# Mutating a nanobody against a bacterial DUF3224 protein

The surface this nanobody covers is built mostly from β-strands, with glycine-rich loops alongside. Methionines, isoleucines and a tyrosine give it a largely nonpolar character, interrupted by a few charged side chains. It belongs to a bacterial DUF3224 domain-containing protein, and the sequence used here may be just one domain of that protein.

Target sequence: MKNILWAAALFIGSEAMAAEFVAQGSFTVKMAPEAEAKGEGLTQGRIAVTKDFSGSLVGKGSGTMLSGITPEQGSAAYVLIERVEGTLDGRAGSFALAHLGLMDKGAPDLRVAIVPGSGTGDLAGIRGAMTLDVGGGRHDYILRYSLEAN

Starting nanobody: QVQLQESGGGLVQAGGSLKLSCTASGLTLSTYSAGWFRQIARKKREFVASINRSDGRTNYLDSVKGRFIISRDDAKNTLYLQMNSLKPEDTAVYYCAATPLSVFTWPFEELYYWGQGTQVTVSS

Co-folded model of the target and the binder:
């Protein structure tokens, strides 16, 4: 196949092109507030998070969220590190996700990425990013990932 | 298994009143910031009213101040919205929401539990 040869040639610089996969589904979430620290300009929170994923990813997530709420309307942040254990597209294992959510003047900017090196079992070498579609109360995800050889 | 279940929507004439209820299961609602959003057709959801978990303060959208009253019954794990002096522009789907955040602000919508919504229609 000419496309396969082209892909290999494009990565002459010592890397093979890894296949990219797209996984989709939804999750439910439980978020339990644990602690709060009030300061000038910022109220920080610690929140325990658990999730149940369904669809292409079937499994459980758990992690800790840190939130930052400012007195300015439309300005806030959160970070979340969570470990997901289960089955992704038939591969059993675990991996971690890191979230960074920022909001400035009501405009959200959310990035969710697989923590590099976090894959275990049949998910060893997993890399990628997740987008969330949460409009209208939905908790849908799209995970774009690859499995690095070795 | 957190669920928020709204009820009390319906059709009402302008100047009338409705009381919305939101009963929670799978969490103790009084330990969360809780409130109401609404979605007018073809518009973004907009904040209506809230109670903050951190200090119990209530907040209201300016256009509903003095007409809407948010309250909570901790024994029934239920949030209420008493809607008085209703106007046609109040017609919307009303959503109950709860968040672990210390104040009920912003839709990082992923940080909120949401109800399914209840329709309120105010005829002229």
């Amino acid at each position: 196949m000419k496309n396969i040869l082209w892909a290999a040639a494009l990565f002459i610089g010592s890397e093979a092109m890894a296949a990219e996969f797209v996984a989709q589904g939804s999750f439910t979430v439980k978020m339990a507030p644990e602690a709060e620290a009030k300061g000038e300009g910022l109220t920080q929170g610690r929140i325990a998070v658990t999730k149940d994923f369904s669809g292409s990813l079937v499994g459980k997530g758990s992690g800790t969220m840190l939130s930052g709420i400012t007195p300015e309307q439309g300005s806030a942040a959160y970070v979340l590190i969570e470990r997901v254990e289960g089955t992704l597209d038939g591969r059993a294992g675990s991996f971690a996700l890191a979230h960074l959510g920022l909001m400035d003047k009501g405009a959200p900017d959310l990035r969710v990425a697989i923590v590099p090196g976090s894959g275990t079992g049949d998910l060893a070498g997993i890399r990628g990013a997740m987008t969330l579609d949460v409009g209208g109360g939905r908790h849908d995800y799209i995970l774009r990932y690859s499995l690095e050889a070795n | 298994q957190v669920q928020l279940q709204e009820s009390g929507g319906g059709l009402v004439q302008a100047g009338g009143s409705l009381k919305l209820s939101c009963t929670a299961s799978g969490l103790t609602l009084s330990t969360y910031s809780a409130g109401w959003f609404r979605q007018i057709a073809r518009k973004k959801r907009e904040f209506v009213a809230s109670i903050n978990r951190s200090d119990g303060r209530t907040n209201y959208l300016d256009s509903v101040k003095g007409r809407f009253i948010i309250s909570r019954d901790d024994a029934k794990n239920t949030l209420y919205l008493q809607m008085n002096s209703l106007k046609p522009e109040d017609t919307a789907v009303y959503y109950c929401a709860a968040t672990p955040l210390s104040v009920f602000t912003w839709p990082f919508e992923e940080l909120y539990y949401w109800g399914q919504g209840t329709q309120v229609t105010v005829s002229s």

Residues are numbered sequentially along each chain, not by an antibody numbering scheme. All structures, and all verdicts on whether a mutation helped, hurt or left binding alone, came from computation rather than experiment.

The starting nanobody made most of its contacts through CDR3, with additions from CDR1, CDR2 and the framework. At each step, a script made one mutation in the reference, meaning the best design so far, and the variant was compared with that reference.

## Step 1: L101I

Replacing the binder's Leu101 with isoleucine was predicted to leave binding about the same. This CDR3 leucine rested against the target's Ile69, and so did its replacement. The two side chains are equally large and similarly hydrophobic, so the position of the branch apparently mattered little here. The starting design remained the reference.

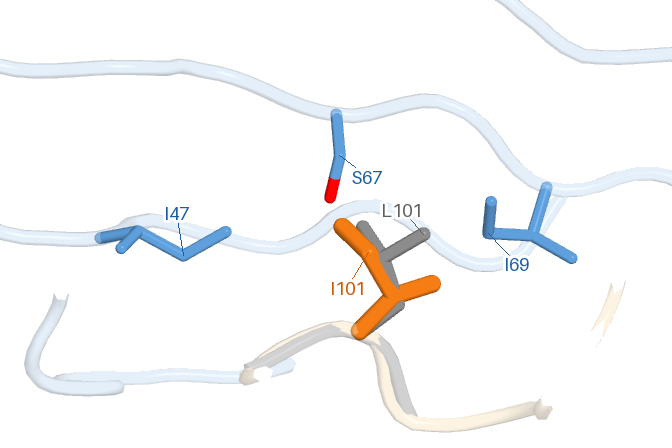
L101I near the target's Ile47, Ser67 and Ile69, with the old side chain in gray, the new one in orange and target residues in blue. Here and below, any dashes link polar atoms that lie close in one sampled model; a bond that most other predictions lack is treated as absent in the text.

## Step 2: Y113R

Y113R, near the end of CDR3, was predicted to impair binding severely. The binder's Tyr113 had lain against the target's Lys30 and Met31 and formed a hydrogen bond with the Met31 backbone. With arginine there, the complex could not be placed reliably, so the new contacts are unknown. Trading a flat ring for a flexible, positive side chain beside a lysine plausibly cost both packing and electrostatic compatibility. Tyrosine stayed.

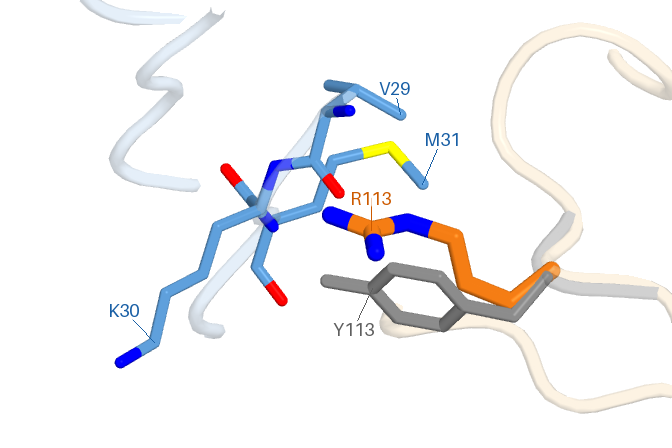
Y113R, with the variant laid onto the earlier design's pose, beside the target's Val29, Lys30 and Met31.

## Step 3: Y112V

At the neighboring CDR3 position, Y112V was predicted to improve binding. Both tyrosine and valine only grazed the target's Met31 and His139. The gains appeared on either side: the binder's Leu111 now reached Met31, and its Tyr113 added a hydrogen bond to the backbone of the target's Val29. A smaller, β-branched residue may have let this stretch settle more closely against the target. The variant became the reference.

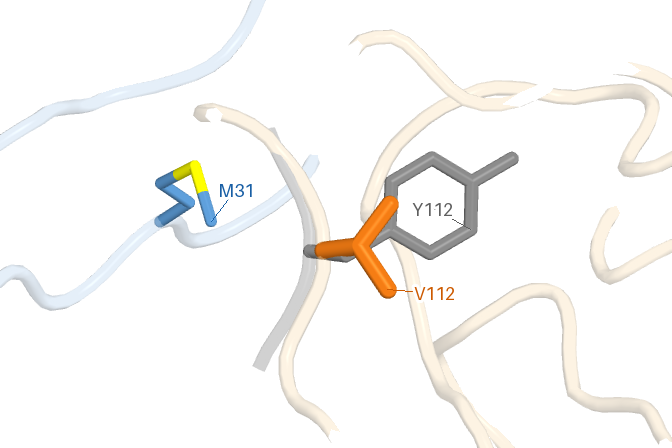
Y112V beside the target's Met31.

## Step 4: E109G

A large predicted loss of binding followed E109G in CDR3. The binder's Glu109 had leaned on the target's Val134, whereas glycine made a backbone hydrogen bond to the target's His139. Nearby, the binder's Phe108 lost contact with the target's Ala77, and the binder's Glu110 with Val134. Removing the side chain and freeing the backbone probably loosened a closely fitted part of the loop. The mutation was dropped.

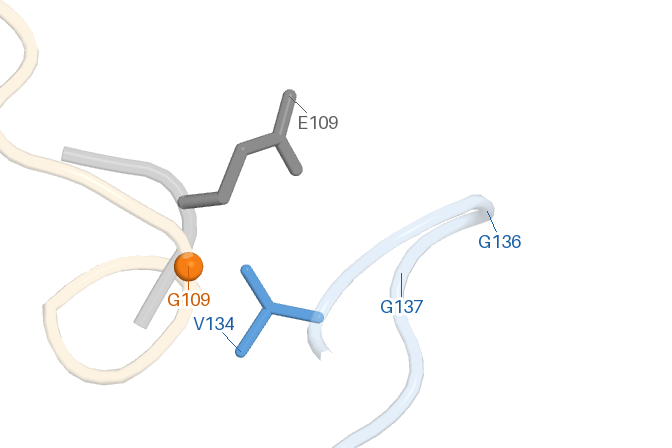
E109G near the target's Val134, Gly136 and Gly137.

## Step 5: P107S

P107S made no appreciable difference to predicted binding. The CDR3 proline had only brushed the target's Met103. Serine sat more firmly against it and hydrogen-bonded to the backbone of the target's Gly106, while the binder's Glu109 gained a bond to the target's Gly136 backbone. However, the binder's Trp106 lost its contact with Gly106. These changes may have canceled out, and the reference kept its proline.

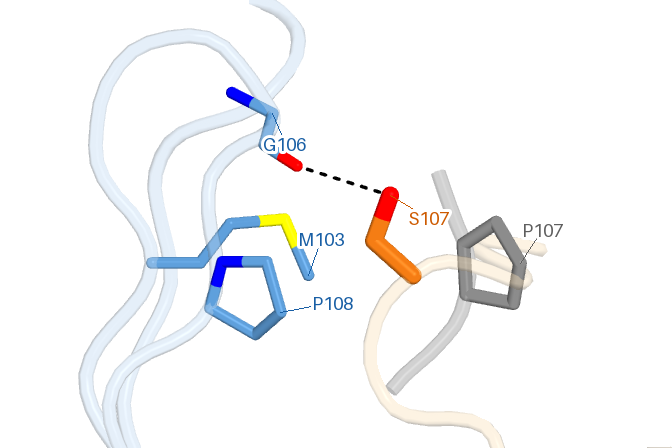
P107S with the target's Met103, Gly106 and Pro108.

## Step 6: Y32F

In CDR1, Y32F was predicted to improve binding. The binder's Tyr32 had touched the target's Met31 and Pro33 and hydrogen-bonded to the Met31 backbone. Phenylalanine, which lacks the hydroxyl, kept only the Pro33 contact, while the binder's Tyr113 came to rest against the target's Val29.

The contacts do not fully explain the gain. One possibility is that the hydroxyl's bond did not repay the cost of removing it from water. Y32F joined Y112V in the new reference.

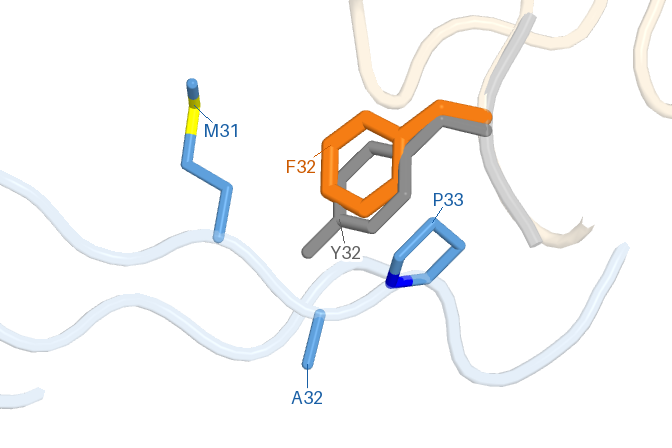
Y32F alongside the target's Met31, Ala32 and Pro33.

## Step 7: D55A

Predicted binding was essentially unchanged by D55A in CDR2. The binder's Asp55 had been in marginal contact with the target's Lys38, and alanine made no consistent contact at all. Opposite charges that meet only loosely at the edge of an interface often contribute little, which would fit this result. The mutation was not kept.

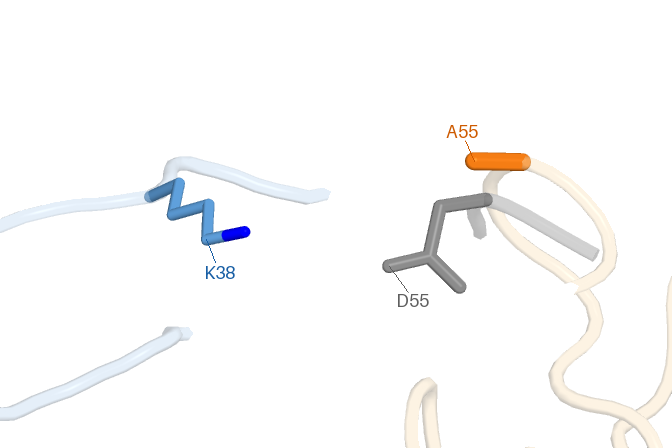
D55A near the target's Lys38.

## Step 8: L111I

Isoleucine in place of the binder's Leu111 was predicted to impair binding. This CDR3 leucine had bridged the target's Met31, Met65 and Tyr78. Isoleucine held on to the methionines but lost the tyrosine. The swap that was tolerated at position 101 thus carried a cost here, probably because this site depends on shape as well as hydrophobicity. Leucine was retained.

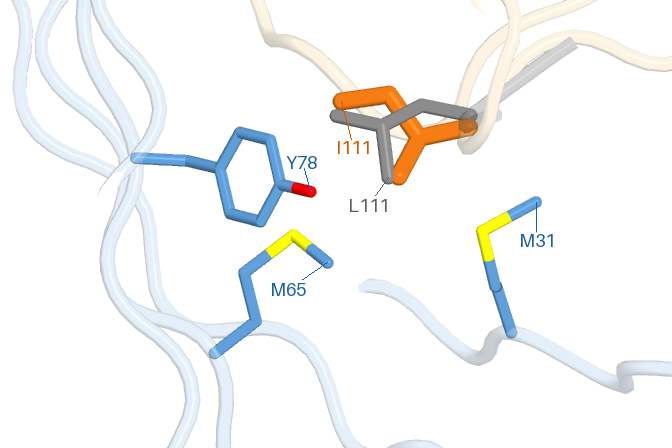
L111I among the target's Met31, Met65 and Tyr78.

## Step 9: F108P

F108P in CDR3 was also predicted to impair binding. The binder's Phe108 had spread across the target's Ala76, Ala77 and Tyr78, as well as its Gly101, Leu102 and Met103. Proline reached only Ala76 and Met103, and the binder's Leu111 slipped away from the target's Met31. Small target residues leave room here for a broad ring, and proline presumably filled too little of it. The reference was unchanged.

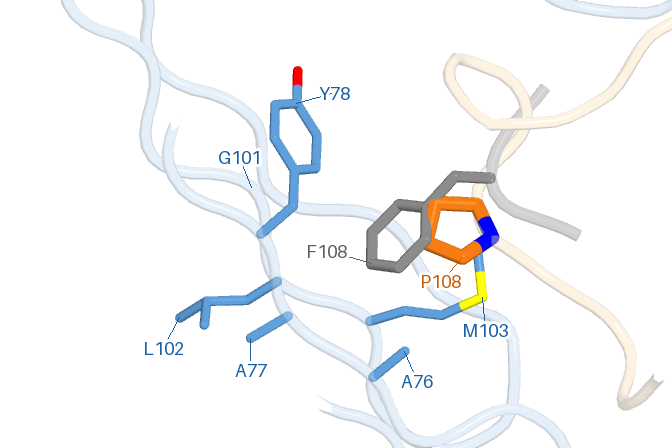
F108P against the target's Ala76, Ala77, Tyr78, Gly101, Leu102 and Met103.

## Step 10: F108G

With glycine replacing the binder's Phe108, the predicted impairment was large. No stable target contact remained at this position, and the binder's Trp106 lost touch with the target's Gly106. A new hydrogen bond from the binder's Glu110 to the target's His99 did not make up for this. The order of phenylalanine, then proline, then glycine suggests that covering this patch matters. Phenylalanine stayed.

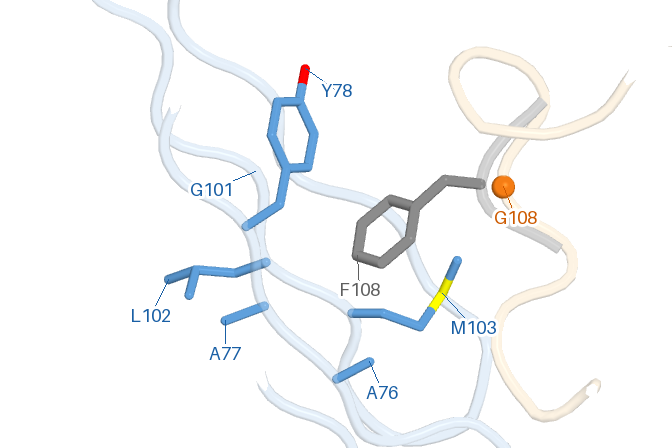
F108G at the patch formed by the target's Ala76, Ala77, Tyr78, Gly101, Leu102 and Met103.

## Step 11: E110F

The CDR3 mutation E110F was predicted to impair binding. The binder's Glu110 had hydrogen-bonded to the target's Tyr78 while nestling against that residue and the target's Leu110. Phenylalanine cannot make that side-chain bond, and instead lay against the target's Met65, Ser67 and Tyr78 in a shifted pose.

The shift brought the binder's Phe47, Leu101 and Thr105 against the target's Gln73, Ile47 and Ile69, respectively. It also separated the binder's Phe32, Pro100 and Phe108 from the target's Pro33, Ile47 and Ala76. The glutamate may therefore help hold the nanobody in register, and it was kept.

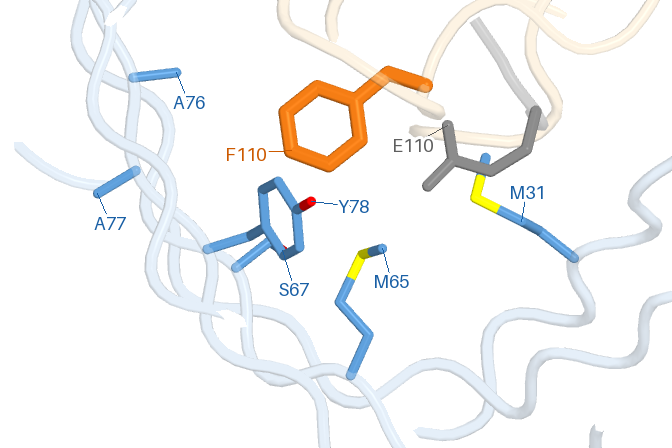
E110F, with the old binder laid onto the new pose, near the target's Met31, Met65, Ser67, Ala76, Ala77 and Tyr78.

## Step 12: L111P

L111P was predicted to impair binding heavily. Where the binder's leucine had contacted the target's Met31, Met65 and Tyr78, the proline variant yielded no trustworthy binding geometry. Proline has a shorter reach and restricts the backbone, and either could have disrupted CDR3. Together with L111I, this suggests a close fit to leucine, which remained in the reference.

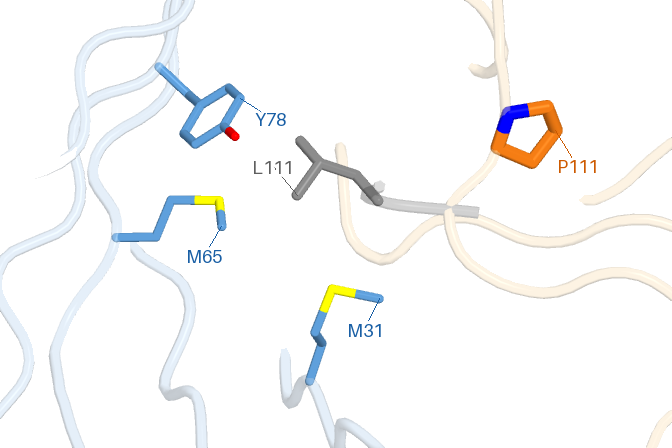
L111P, with the variant laid onto the earlier design's pose, near the target's Met31, Met65 and Tyr78.

## Step 13: E110Y

Tyrosine at the binder's position 110 brought a steep drop in predicted binding. Like glutamate, it touched the target's Tyr78 and Leu110, and it extended to the target's Leu132 and Val134 as well. Despite its hydroxyl, however, it did not preserve the hydrogen bond to Tyr78. As with phenylalanine, added nonpolar contact seemed a poor substitute for a well-placed carboxylate. The mutation was discarded.

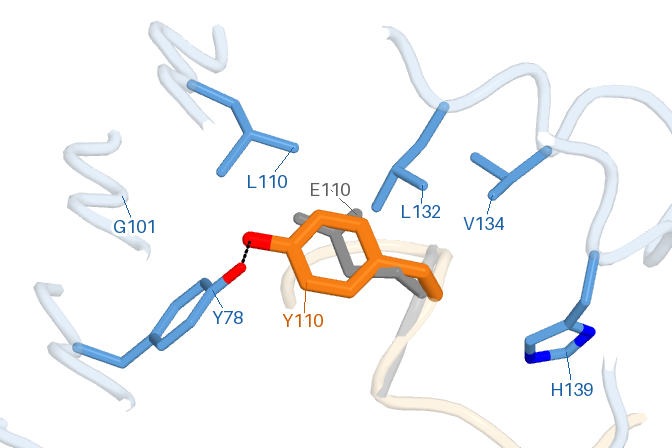
E110Y among the target's Tyr78, Gly101, Leu110, Leu132, Val134 and His139.

## Step 14: P100H

P100H, early in CDR3, was predicted to impair binding greatly. The binder's Pro100 had fitted against the target's Met31, Pro33 and Ile47. Histidine found no lasting contact, and the nanobody adopted a different pose. A larger, more polar ring probably suited this nonpolar spot badly, and the loop may also have needed proline's rigidity. Proline stayed.

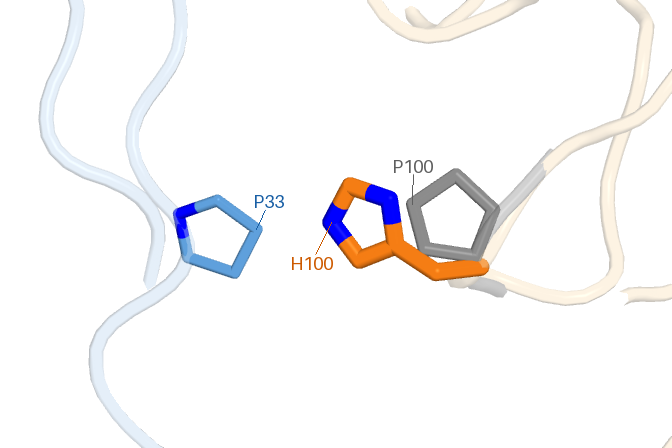
P100H, with the old binder laid onto the new pose, near the target's Pro33.

## Step 15: P107S

Tried again, now on a reference containing Y32F, P107S was predicted to improve binding. As before, serine firmed up proline's faint contact with the target's Met103 and hydrogen-bonded to the target's Gly106 backbone, while the binder's Trp106 lost contact with that glycine. This time, the binder's Thr105 also reached Met103, its Phe108 met the target's Pro108, and its Glu109 bonded to the target's Gly135 backbone.

Releasing the proline may have let the loop fit more closely. Only Y32F distinguished this variant from that of step 5, but the contacts do not show why that should matter, so the benefit is best read cautiously. P107S was carried into the new reference.

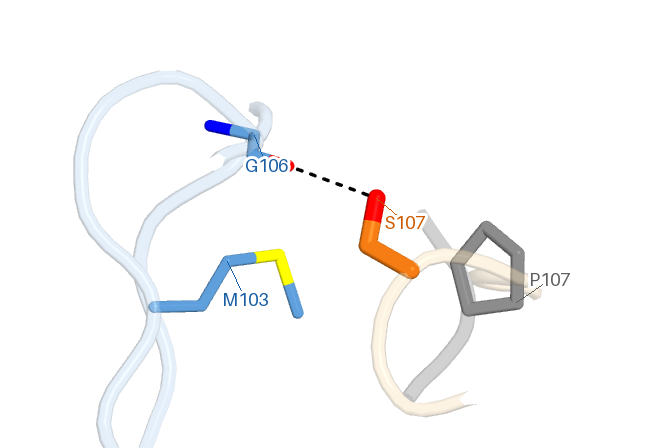
P107S beside the target's Met103 and Gly106.

## Step 16: S102G

S102G in CDR3 was predicted to preserve binding at about the same level. In the reference, the binder's Ser102 only skimmed the target's Glu36, Thr43 and Ile69, and glycine stayed loosely near Glu36 and Ile69. The binder's Glu109 lost its bond to the target's Gly135 backbone without an evident penalty, suggesting that neither this bond nor the serine side chain was essential. The reference stood.

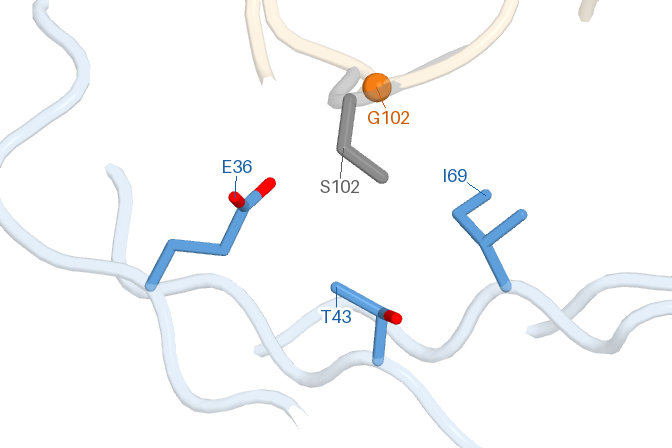
S102G near the target's Glu36, Thr43 and Ile69.

## Step 17: E110F

On the reference containing Ser107, E110F was predicted to impair binding sharply. The binder's Glu110 had contacted and hydrogen-bonded to the target's Tyr78, with its backbone also bonding to the target's His139. Phenylalanine lost these bonds and settled against the target's Met31, Met65 and Tyr78 as the pose shifted again.

The binder's Arg45 and Trp106 gained contact with the target's Gly136 and Gln73, and its Ser102 bonded to the target's Glu36. Meanwhile, the binder's Phe32 left the target's Pro33, its Thr105 left the target's Met103, and its Ser107 lost the bond to the target's Gly106. This again pointed to glutamate as an anchor, and the mutation was rejected.

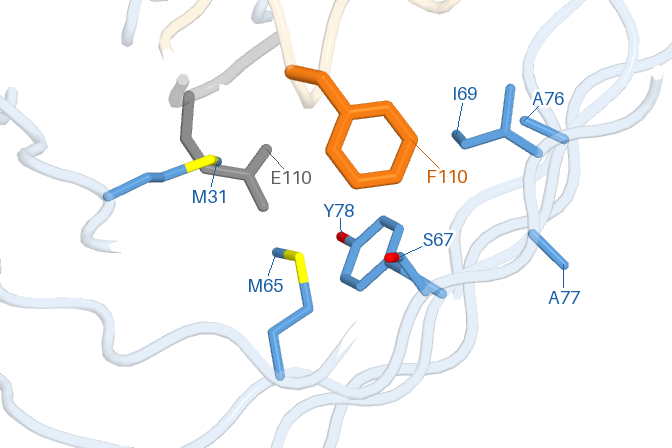
E110F, with the old binder laid onto the new pose, near the target's Met31, Met65, Ser67, Ile69, Ala76, Ala77 and Tyr78.

## The resulting design

The best design was the reference from step 15, carrying Y32F, P107S and Y112V. It was predicted to bind far better than the starting nanobody, and its interface was modeled with confidence.

Final nanobody: QVQLQESGGGLVQAGGSLKLSCTASGLTLSTFSAGWFRQIARKKREFVASINRSDGRTNYLDSVKGRFIISRDDAKNTLYLQMNSLKPEDTAVYYCAATPLSVFTWSFEELVYWGQGTQVTVSS

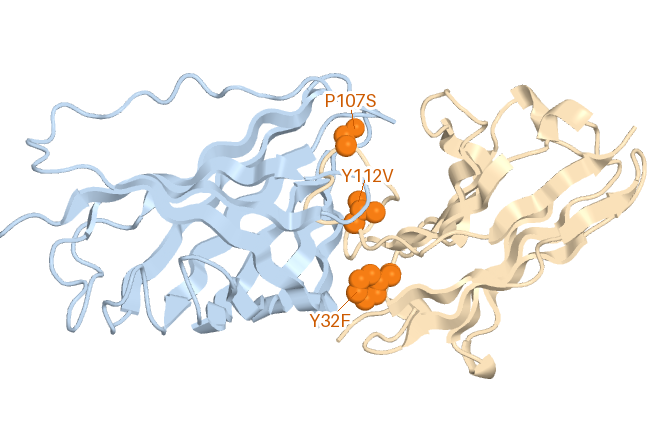
The whole final complex, with the target in pale blue, the binder in pale orange and side chains that differ from the start as orange spheres.

## What this target wants from a binder

The predictions favored a CDR3 fitted closely around the target's Tyr78 and Met31. On the binder, that meant a broad ring at position 108 to cover the patch between the target's Ala76 and Met103, a glutamate at 110 to hydrogen-bond with Tyr78, and a leucine at 111 to bridge Met31, Met65 and Tyr78. The binder's compact Pro100, its Glu109 beside the target's Val134, and its Tyr113, bonded to the target's Val29 and Met31 backbones, also appeared important, although each was tested against only one replacement.

Around that core, the predictions preferred less bulk at binder position 112, a ring without a hydroxyl at 32 and, once Phe32 was present, serine at 107. Positions 55, 101 and 102 tolerated the mutations tried. The salt bridge between the binder's Arg53 and the target's Glu36 appeared in both the starting and final models, but position 53 was never mutated.

The predictions argued against shrinking the binder's Phe108, stripping its Glu109 to glycine, reshaping its Leu111, or putting histidine at 100 or arginine at 113. They also consistently disfavored aromatic rings at binder position 110, where a specific polar interaction seemed to be worth more than extra hydrophobic contact.